Designing a minibinder against TcrX from Planctomycetes bacterium Pla133

The chemical problem at this site is to cover a greasy patch that has charges all around it. The target, the putative transcriptional regulatory protein TcrX, offers a helical face with Pro37, Met38, Ile39, Leu42, Met45 and Ala46, next to Pro128, Phe129 and Leu131. Its Glu36, Glu41, Arg49, Arg130 and Glu132 make up the polar border.

The target sequence: MLCSSGKEAPSASLEEIAMNAESDGGLGLIFVVDDEPMICELAVMALGRKGYQVEVASSVPEALERFKLLSSRLAAVIVDKNLPGSNGIDLIDTFRLTVPDLPALLISGELMTGDGSFTGPTAVVGKPFRLEELSATLAEVIARRGR

The starting binder, a 69-residue minibinder: PGQEDIFRRIRNAKNAKDFAAIMMDPAVAKLFPTEKDQQELKNALEKRFRELGMKPQDVDQLMEYVFNQ

Computed backbone of the complex, before any changes:
């Protein structure tokens, strides 16, 4: 649908996003995978304030199960690099078997998470992170999808 | 209303959602303006995290959100 009303200038893109949020369920659905409940709750609150819907999983088995239900609706995933018994990078690779261009944000307590082996739009945020850093980086990686 | 109210809410918090709600209140930064205040707040959070079996290291992330925006 092309919203081309001449009297509403496109300079109010935030208003367009808000209107789409009400009709389409927000800025999009973000799936957060982290076994640290505090990180999940902070992500839910921070991204919710920005207009995203957020689903969470606290383990790799839960994440794989819930991803089956969410995958066609996801705007992006946020995955902790260190998950019990697994590597968050491997989880992202697994998700991308179903959604190859899925935007992904990796949260790491270690610097030097490289970008050289990723097959889709990927960004890295270090711990501890600022809320504005998380949300800005997420928006940037989402914007890289399909372009 | 003040620091003791925040400490009381921390002692009664039962999960990450409770802690997030406490610490995302904008009044907290104003109530704990000094390094000493912030250390006392951090210590109280770490103690409660240990009581609940939560990782005390996650307190660093909460402190970052409140004081280093």
């Amino acid at each position: 649908m092309l919203c081309s009303s001449g009297k509403e200038a496109p300079s109010a893109s935030l208003e367009e996003i808000a209107m789409n949020a009400e009709s389409d369920g927000g800025l999009g659905l973000i799936f957060v995978v982290d076994d640290e409940p505090m990180i999940c709750e902070l992500a839910v609150m921070a991204l919710g304030r920005k207009g995203y819907q957020v689903e969470v999983a606290s383990s790799v088995p839960e994440a794989l199960e819930r991803f089956k239900l969410l995958s066609s609706r996801l705007a992006a995933v946020i995955v902790d690099k260190n998950l019990p018994g697994s590597n968050g990078i491997d989880l992202i690779d697994t998700f991308r078997l179903t959604v190859p261009d899925l935007p992904a944000l990796l949260i790491s307590g270690e610097l030097m998470t490289g970008d050289g082996s990723f097959t889709g739009p990927t960004a890295v945020v270090g711990k501890p992170f600022r809320l504005e850093e998380l949300s800005a980086t997420l928006a940037e990686v989402i914007a890289r999808r399909g372009r | 209303p003040g620091q003791e109210d925040i400490f009381r809410r921390i002692r009664n918090a039962k999960n990450a959602k409770d802690f997030a709600a406490i610490m995302m209140d904008p009044a907290v930064a104003k109530l704990f303006p000094t390094e000493k205040d912030q250390q006392e707040l951090k210590n109280a959070l770490e103690k409660r995290f240990r009581e609940l079996g939560m990782k005390p290291q996650d307190v660093d992330q909460l402190m970052e959100y409140v004081f280093n925006q």

The binder meets this surface mainly with its second helix, from Ala16 to Met24, and its fifth, from Asp58 to Tyr65. Nothing here is measured: both the structures and the binding effects are computational predictions. Each variant is built on the current lead, initially the starting binder, and compared with it.

The first variant puts tyrosine in place of the binder's Phe49, which grazes target Met38, and arginine in place of Tyr65, which rests on target Leu42, Phe129 and Leu131. I'd call the pair a predicted loser for binding. No reliable binding arrangement emerges. A charge among those nonpolar residues is a plausible culprit, but the two mutations cannot be separated here.

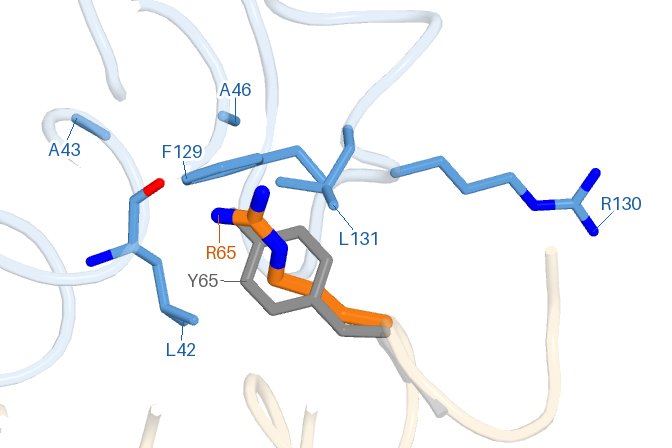
Arginine in place of Tyr65, superposed near target Leu42, Phe129 and Leu131, with the old side chain gray, the new one orange and target residues blue. Throughout, dashed lines are the polar contacts of just the one model drawn; the discussion ignores those that don't recur across predictions.

Next comes leucine in place of Gln61, which lies against the target's Ile39, Pro128 and Phe129 and hydrogen-bonds to the Phe129 backbone. Under this mutation, predicted affinity moves downward. The binder finds no convincing placement, perhaps because leucine cannot supply that hydrogen bond.

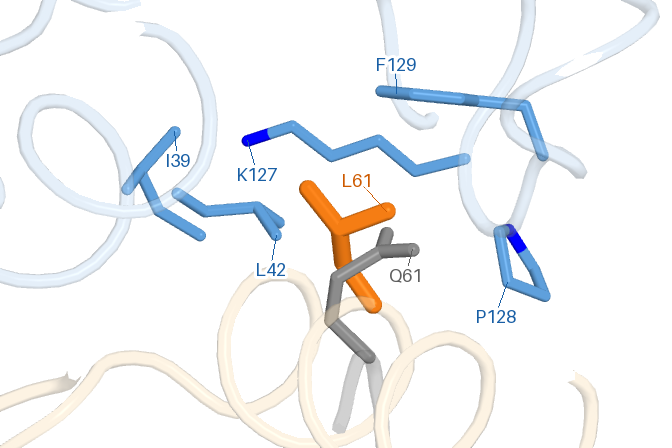
Leucine in place of Gln61, near target Ile39, Pro128 and Phe129.

The binder's Ala16 sits against target Pro37 and Met38. If phenylalanine takes its place, binding is predicted to be poorer. The complex is too uncertain to read contacts from, though I suspect a ring needs more room than this spot offers.

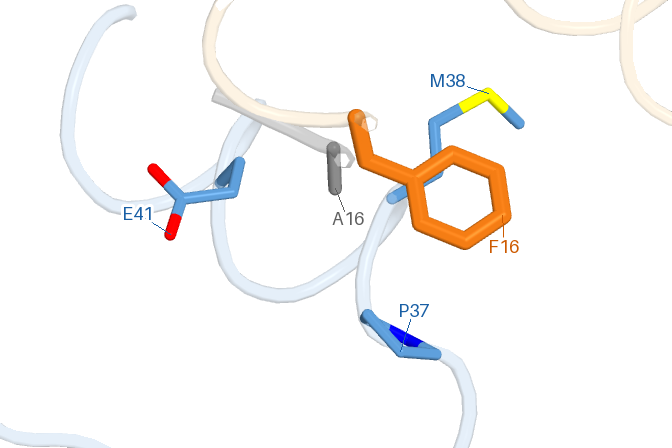
Phenylalanine in place of Ala16, near target Pro37, Met38 and Glu41.

Another variant has tryptophan in place of Gln61, the residue bonded to the target's Phe129 backbone. This likely makes a looser binder than the current lead, by prediction, and it yields no dependable pose. Tryptophan has a hydrogen-bond donor, but its rigid bulk probably cannot reproduce glutamine's reach.

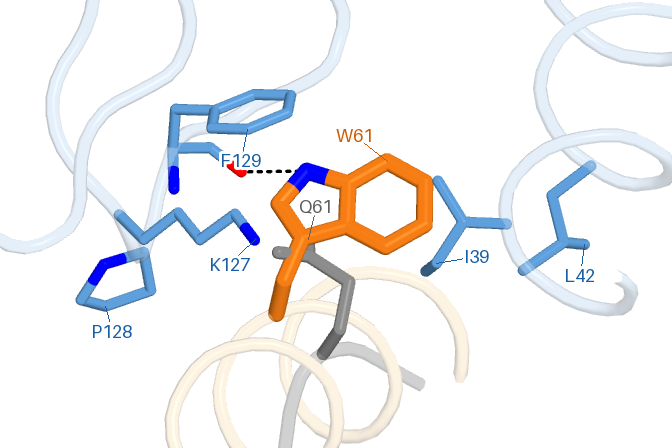
Tryptophan in place of Gln61, near target Ile39, Pro128 and Phe129.

Now serine goes in place of Asp58, which touches target Met38 and lies close to the like charge of target Glu36. The variant is expected to gain affinity, and it becomes the current lead. Ser58 keeps the Met38 contact and hydrogen-bonds to Glu36, so a repulsion appears to have been exchanged for an attraction.

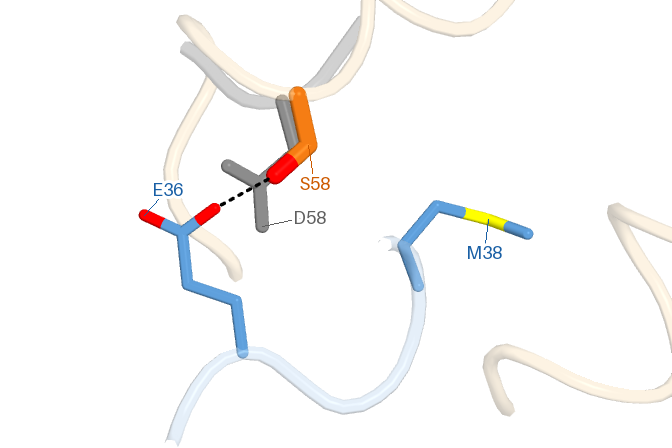
Serine in place of Asp58, beside target Glu36 and Met38.

In this lead, Tyr65 contacts target Leu42 and Leu131 and hydrogen-bonds to target Arg49. The next mutation is phenylalanine in its place. As far as modelled binding goes, this is strongly beneficial, and it is carried forward. Phe65 nestles among the target's Leu42, Ala46, Phe129, Arg130 and Leu131. Elsewhere, the binder's Met24 gains a backbone hydrogen bond with Arg49, and its Gln69 pairs backbone to backbone with target Glu132. Without a hydroxyl to satisfy, the ring can presumably settle further into nonpolar surroundings.

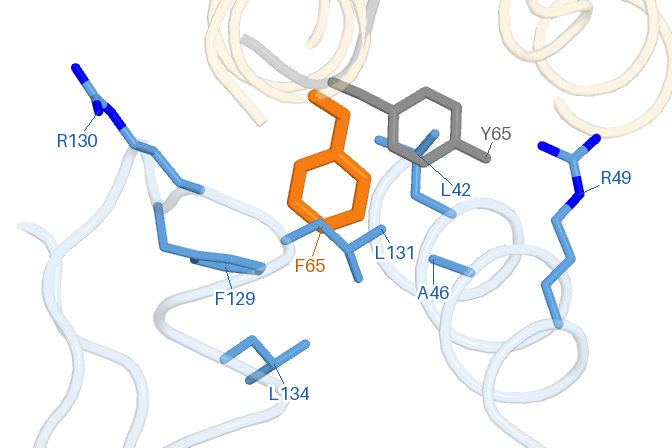
Phenylalanine in place of Tyr65, among target Leu42, Ala46, Arg49, Phe129 and Leu131.

The following variant combines glycine in place of Ala16, now touching target Pro37, Met38 and Glu41, with valine in place of Leu62, which covers target Met38 and Leu42. I'd call this combination a loser for predicted binding. Gly16 only skims the surface, Val62 no longer reaches Leu42, and Ser58 slips off Met38. Both mutations remove packing and both residues suit helices less well, so either could be responsible.

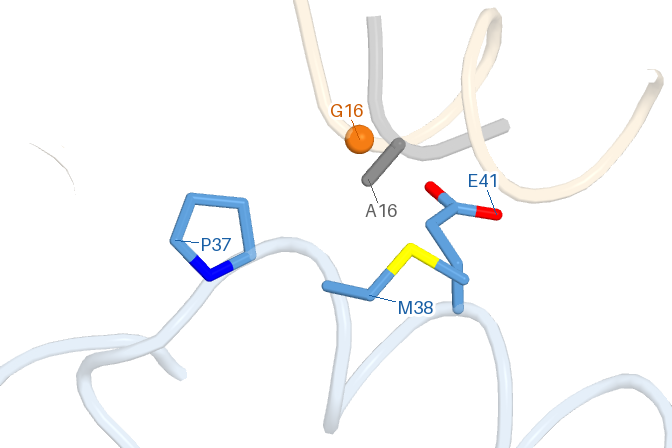
Glycine in place of Ala16, near target Pro37, Met38 and Glu41.

Serine in place of Ala16 alters that same contact with Pro37, Met38 and Glu41. Under this mutation, computed affinity hardly moves, and the lead stands. Ser16 stays on Pro37 and Met38 and hydrogen-bonds to the Met38 backbone, while the binder's Glu64 loses its salt bridge to target Arg130. Serine seems small enough to fit.

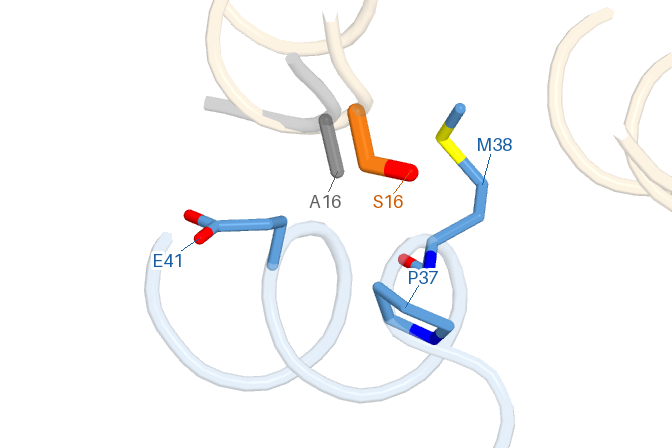
Serine in place of Ala16, with target Pro37, Met38 and Glu41.

Next door, Lys17 leans on target Glu41. If serine replaces it, binding is predicted to be comparable, so lysine stays. Ser17 scarcely reaches Glu41, and Met24 loses its backbone bond with Arg49, which suggests that neither contact contributes much.

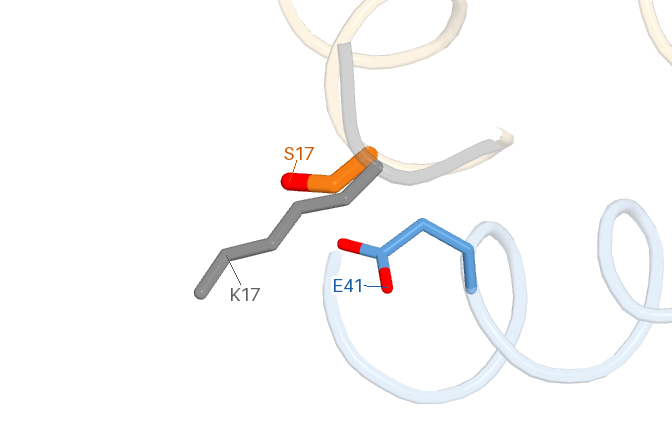
Serine in place of Lys17, near target Glu41.

Tyrosine in place of Phe49 is now tried alone, in a lead where this fourth-helix ring packs against target Met38. The models suggest it makes a looser binder than the current lead. Tyr49 keeps only a glancing contact with Met38; the added hydroxyl may keep the ring from seating as closely.

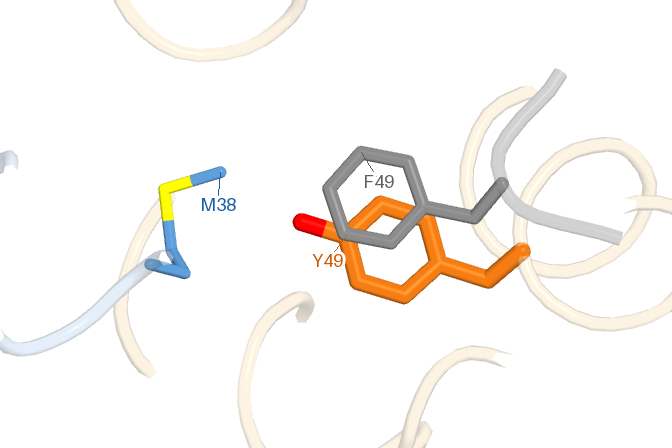
Tyrosine in place of Phe49, near target Met38.

Then leucine goes in place of Lys17, on target Glu41, together with tryptophan in place of Phe49, on target Met38. This variant is expected to lose affinity. Both new residues keep those partners, but the hydrogen bond from Ser58 to target Glu36 disappears. That might account for the drop, though I cannot assign it to either mutation.

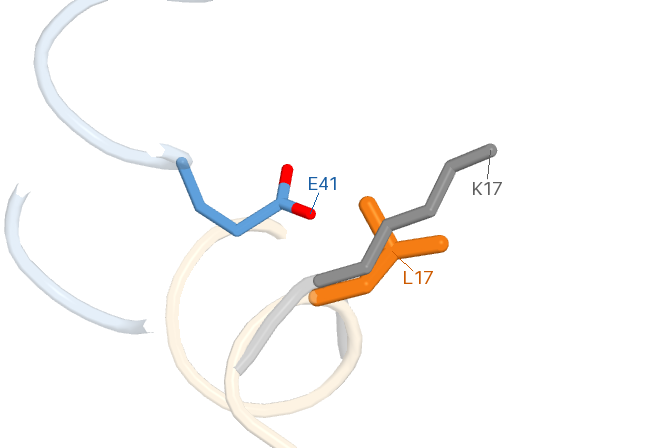
Leucine in place of Lys17, beside target Glu41.

Aspartate in place of Asn43 changes a fourth-helix residue that has no persistent contact with the target. As far as predicted binding goes, it is neutral, and it is not kept. Asp43 also stays clear of the target, presumably too far away for its charge to matter.

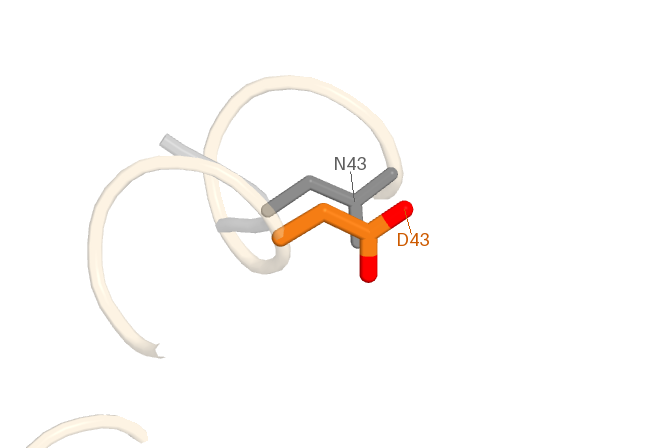
Aspartate in place of Asn43, with no target residue near enough to draw.

Leucine in place of Gln61 returns on the present lead, where glutamine still touches target Ile39, Pro128 and Phe129 and bonds to the Phe129 backbone. I'd call it a heavy loser for computed binding. Leu61 contacts Ile39 and Leu42, leaving the target's loop. The binder also loses the Phe65 contact with Arg130, the Gln69 bond with Glu132 and a salt bridge from Lys55 to target Asp35. I infer that glutamine's backbone bond holds this helix in register.

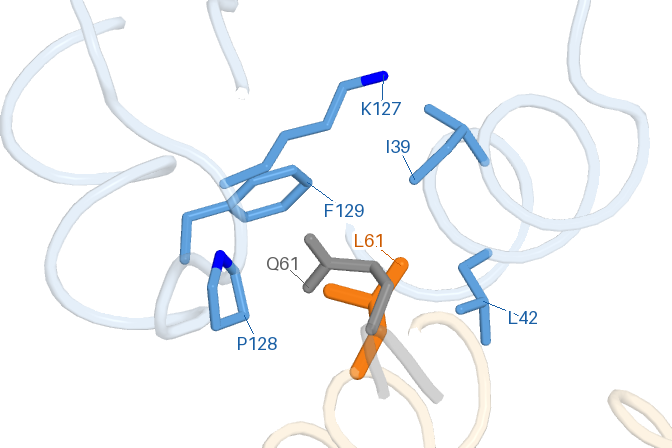
Leucine in place of Gln61, with target Ile39, Leu42, Pro128 and Phe129.

Arginine in place of Ala16 brings a positive charge to the contact with target Pro37, Met38 and Glu41. Under this mutation, predicted affinity falls steeply. No trustworthy complex forms, and my reading is that the side chain's size outweighs any attraction to Glu41.

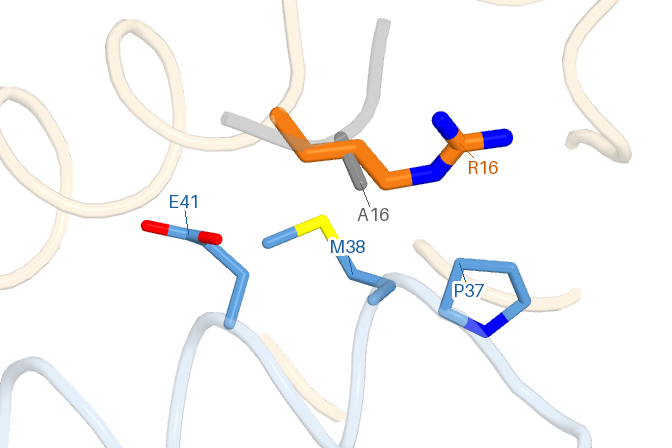
Arginine in place of Ala16, near target Pro37, Met38 and Glu41.

The next variant has glutamate in place of Met24, which lies on target Leu42 and Met45 and shares a backbone hydrogen bond with Arg49. It also has tyrosine in place of Ser58, the partner of target Glu36 and Met38. If both mutations are made, binding is predicted to be far better, and this becomes the current lead.

The binder shifts on the target. Glu24 retains only Met45, while Tyr58 hydrogen-bonds to Glu36 and spreads over Glu36, Met38, Ile39 and Leu42. Lys17 gains a salt bridge to target Glu41, Leu62 reaches Met45, and Gln61 leaves Ile39 and picks up Leu131. The binder's Phe19 comes off Met38, and Lys55 parts from Asp35. Tyrosine's pairing of a donor with a broad ring is an appealing explanation, but neither mutation is tested alone.

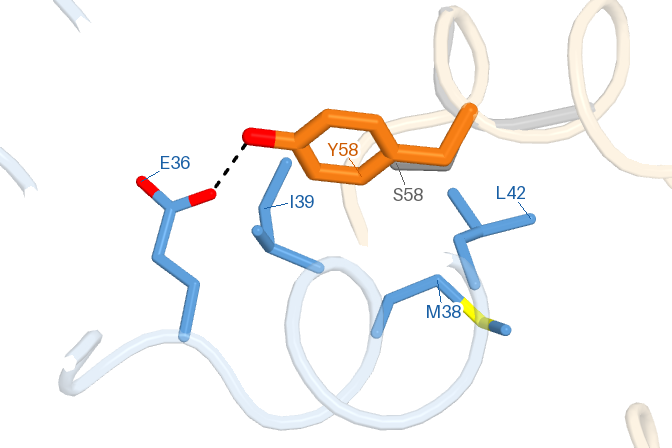
Tyrosine in place of Ser58, superposed with target Glu36, Met38, Ile39 and Leu42.

In the new pose, Phe65 packs against target Met45, Ala46, Arg49 and Leu131, with a backbone hydrogen bond to Arg49. Asparagine in its place likely makes a much looser binder, according to the models. It has no well-defined bound position, probably because a short polar amide cannot cover the surface that the ring did.

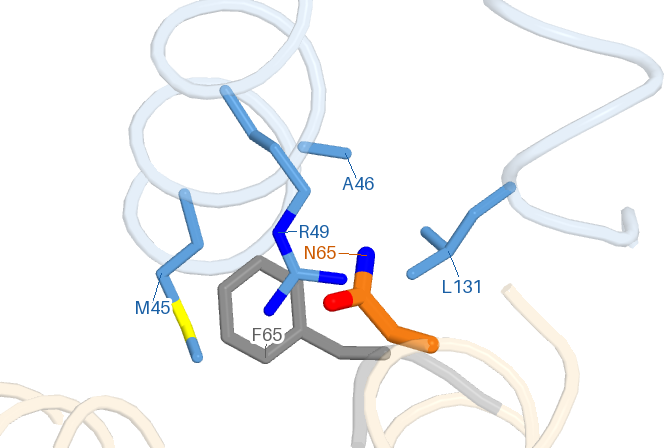
Asparagine in place of Phe65, superposed near target Met45, Ala46, Arg49 and Leu131.

Arginine now goes in place of both Lys17, salt-bridged to target Glu41, and Glu24, which touches target Met45. The variant is expected to keep about the same affinity, so the lead is unchanged. Arg24 still rests on Met45, but Arg17 only brushes Glu41, and packing is lost between Ala16 and Glu41 and between Tyr58 and Glu36. Unless the effects cancel, neither the salt bridge nor the charge at position 24 seems decisive.

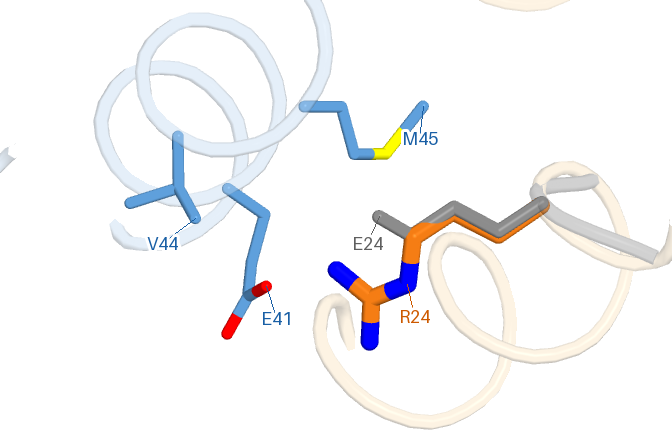
Arginine in place of Glu24, near target Glu41, Val44 and Met45.

Serine in place of Ala16 is revisited in the shifted pose, where alanine still meets target Pro37, Met38 and Glu41. As far as modelled binding goes, it is neutral, and alanine stays. Ser16 preserves those contacts, consistent with a position that cares more about size than polarity.

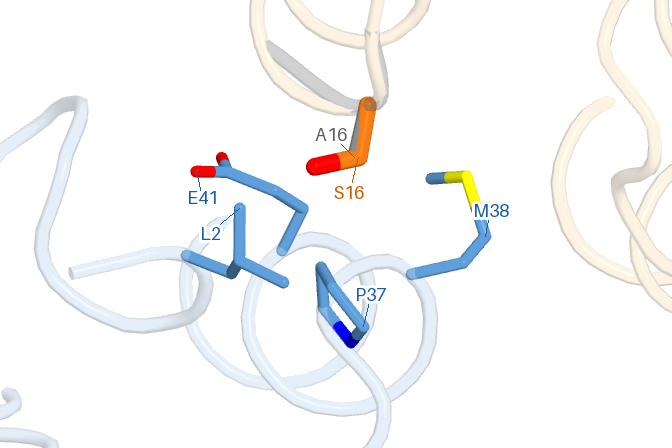
Serine in place of Ala16, superposed with target Pro37, Met38 and Glu41.

Tyrosine in place of Ala16 sets an aromatic ring at that same contact with Pro37, Met38 and Glu41. I'd call it a loser for predicted binding, by a wide margin. Tyr16 touches Pro37 and Met38, but Lys17 loses its hold on Glu41 and Tyr58 no longer packs on Glu36. The ring plausibly props the helix away from the target.

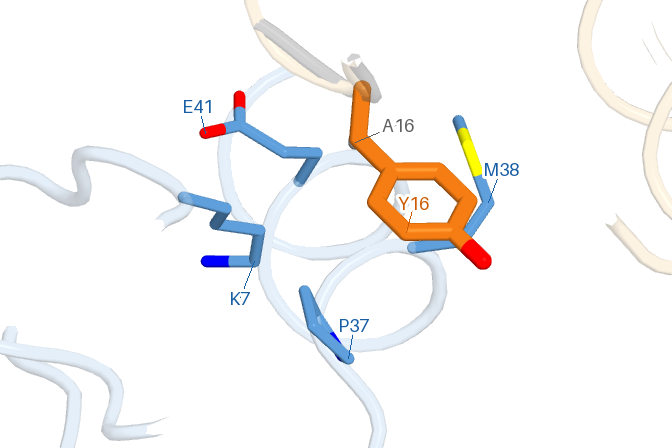
Tyrosine in place of Ala16, superposed near target Pro37, Met38 and Glu41.

The best design overall therefore carries glutamate in place of Met24, tyrosine in place of Asp58 and phenylalanine in place of Tyr65. It is predicted to bind far better than the start, with a confidently modelled interface.

Its sequence: PGQEDIFRRIRNAKNAKDFAAIMEDPAVAKLFPTEKDQQELKNALEKRFRELGMKPQYVDQLMEFVFNQ

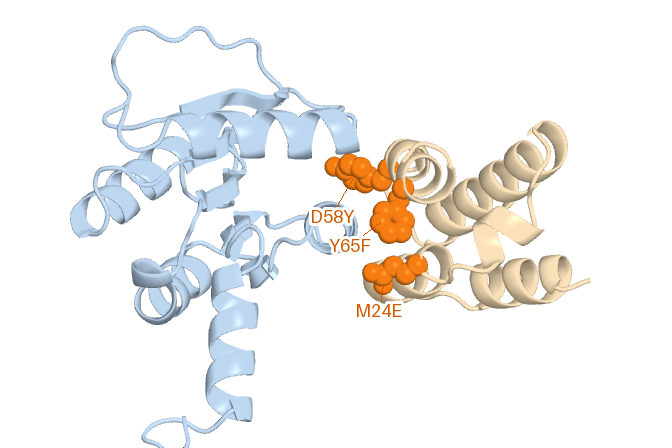
The final complex, with the target pale blue, the binder pale orange and side chains that differ from the start as orange spheres.

The predictions favor a binder whose fifth helix carries most of the interface. At position 65 they prefer phenylalanine, over the target's Met45, Ala46 and Leu131, to tyrosine or a small polar residue. At 58 they favor a neutral hydrogen-bond donor for target Glu36 over an acid; the best design uses tyrosine, which also covers Met38, Ile39 and Leu42. At 61 they favor glutamine, bonded to the target's Phe129 backbone, over leucine or tryptophan. Leu62 and Phe49 are worth keeping against Met38, although leucine's replacement was only tested alongside another mutation.

On the second helix, the predictions call for alanine or serine at position 16, against target Pro37 and Met38, while positions 17 and 24 appear more forgiving. The things to avoid are bulk at 16, a negative charge beside Glu36, extra polarity on the rings at 49 and 65, and trading the backbone hydrogen bond at 61 for more hydrophobic surface.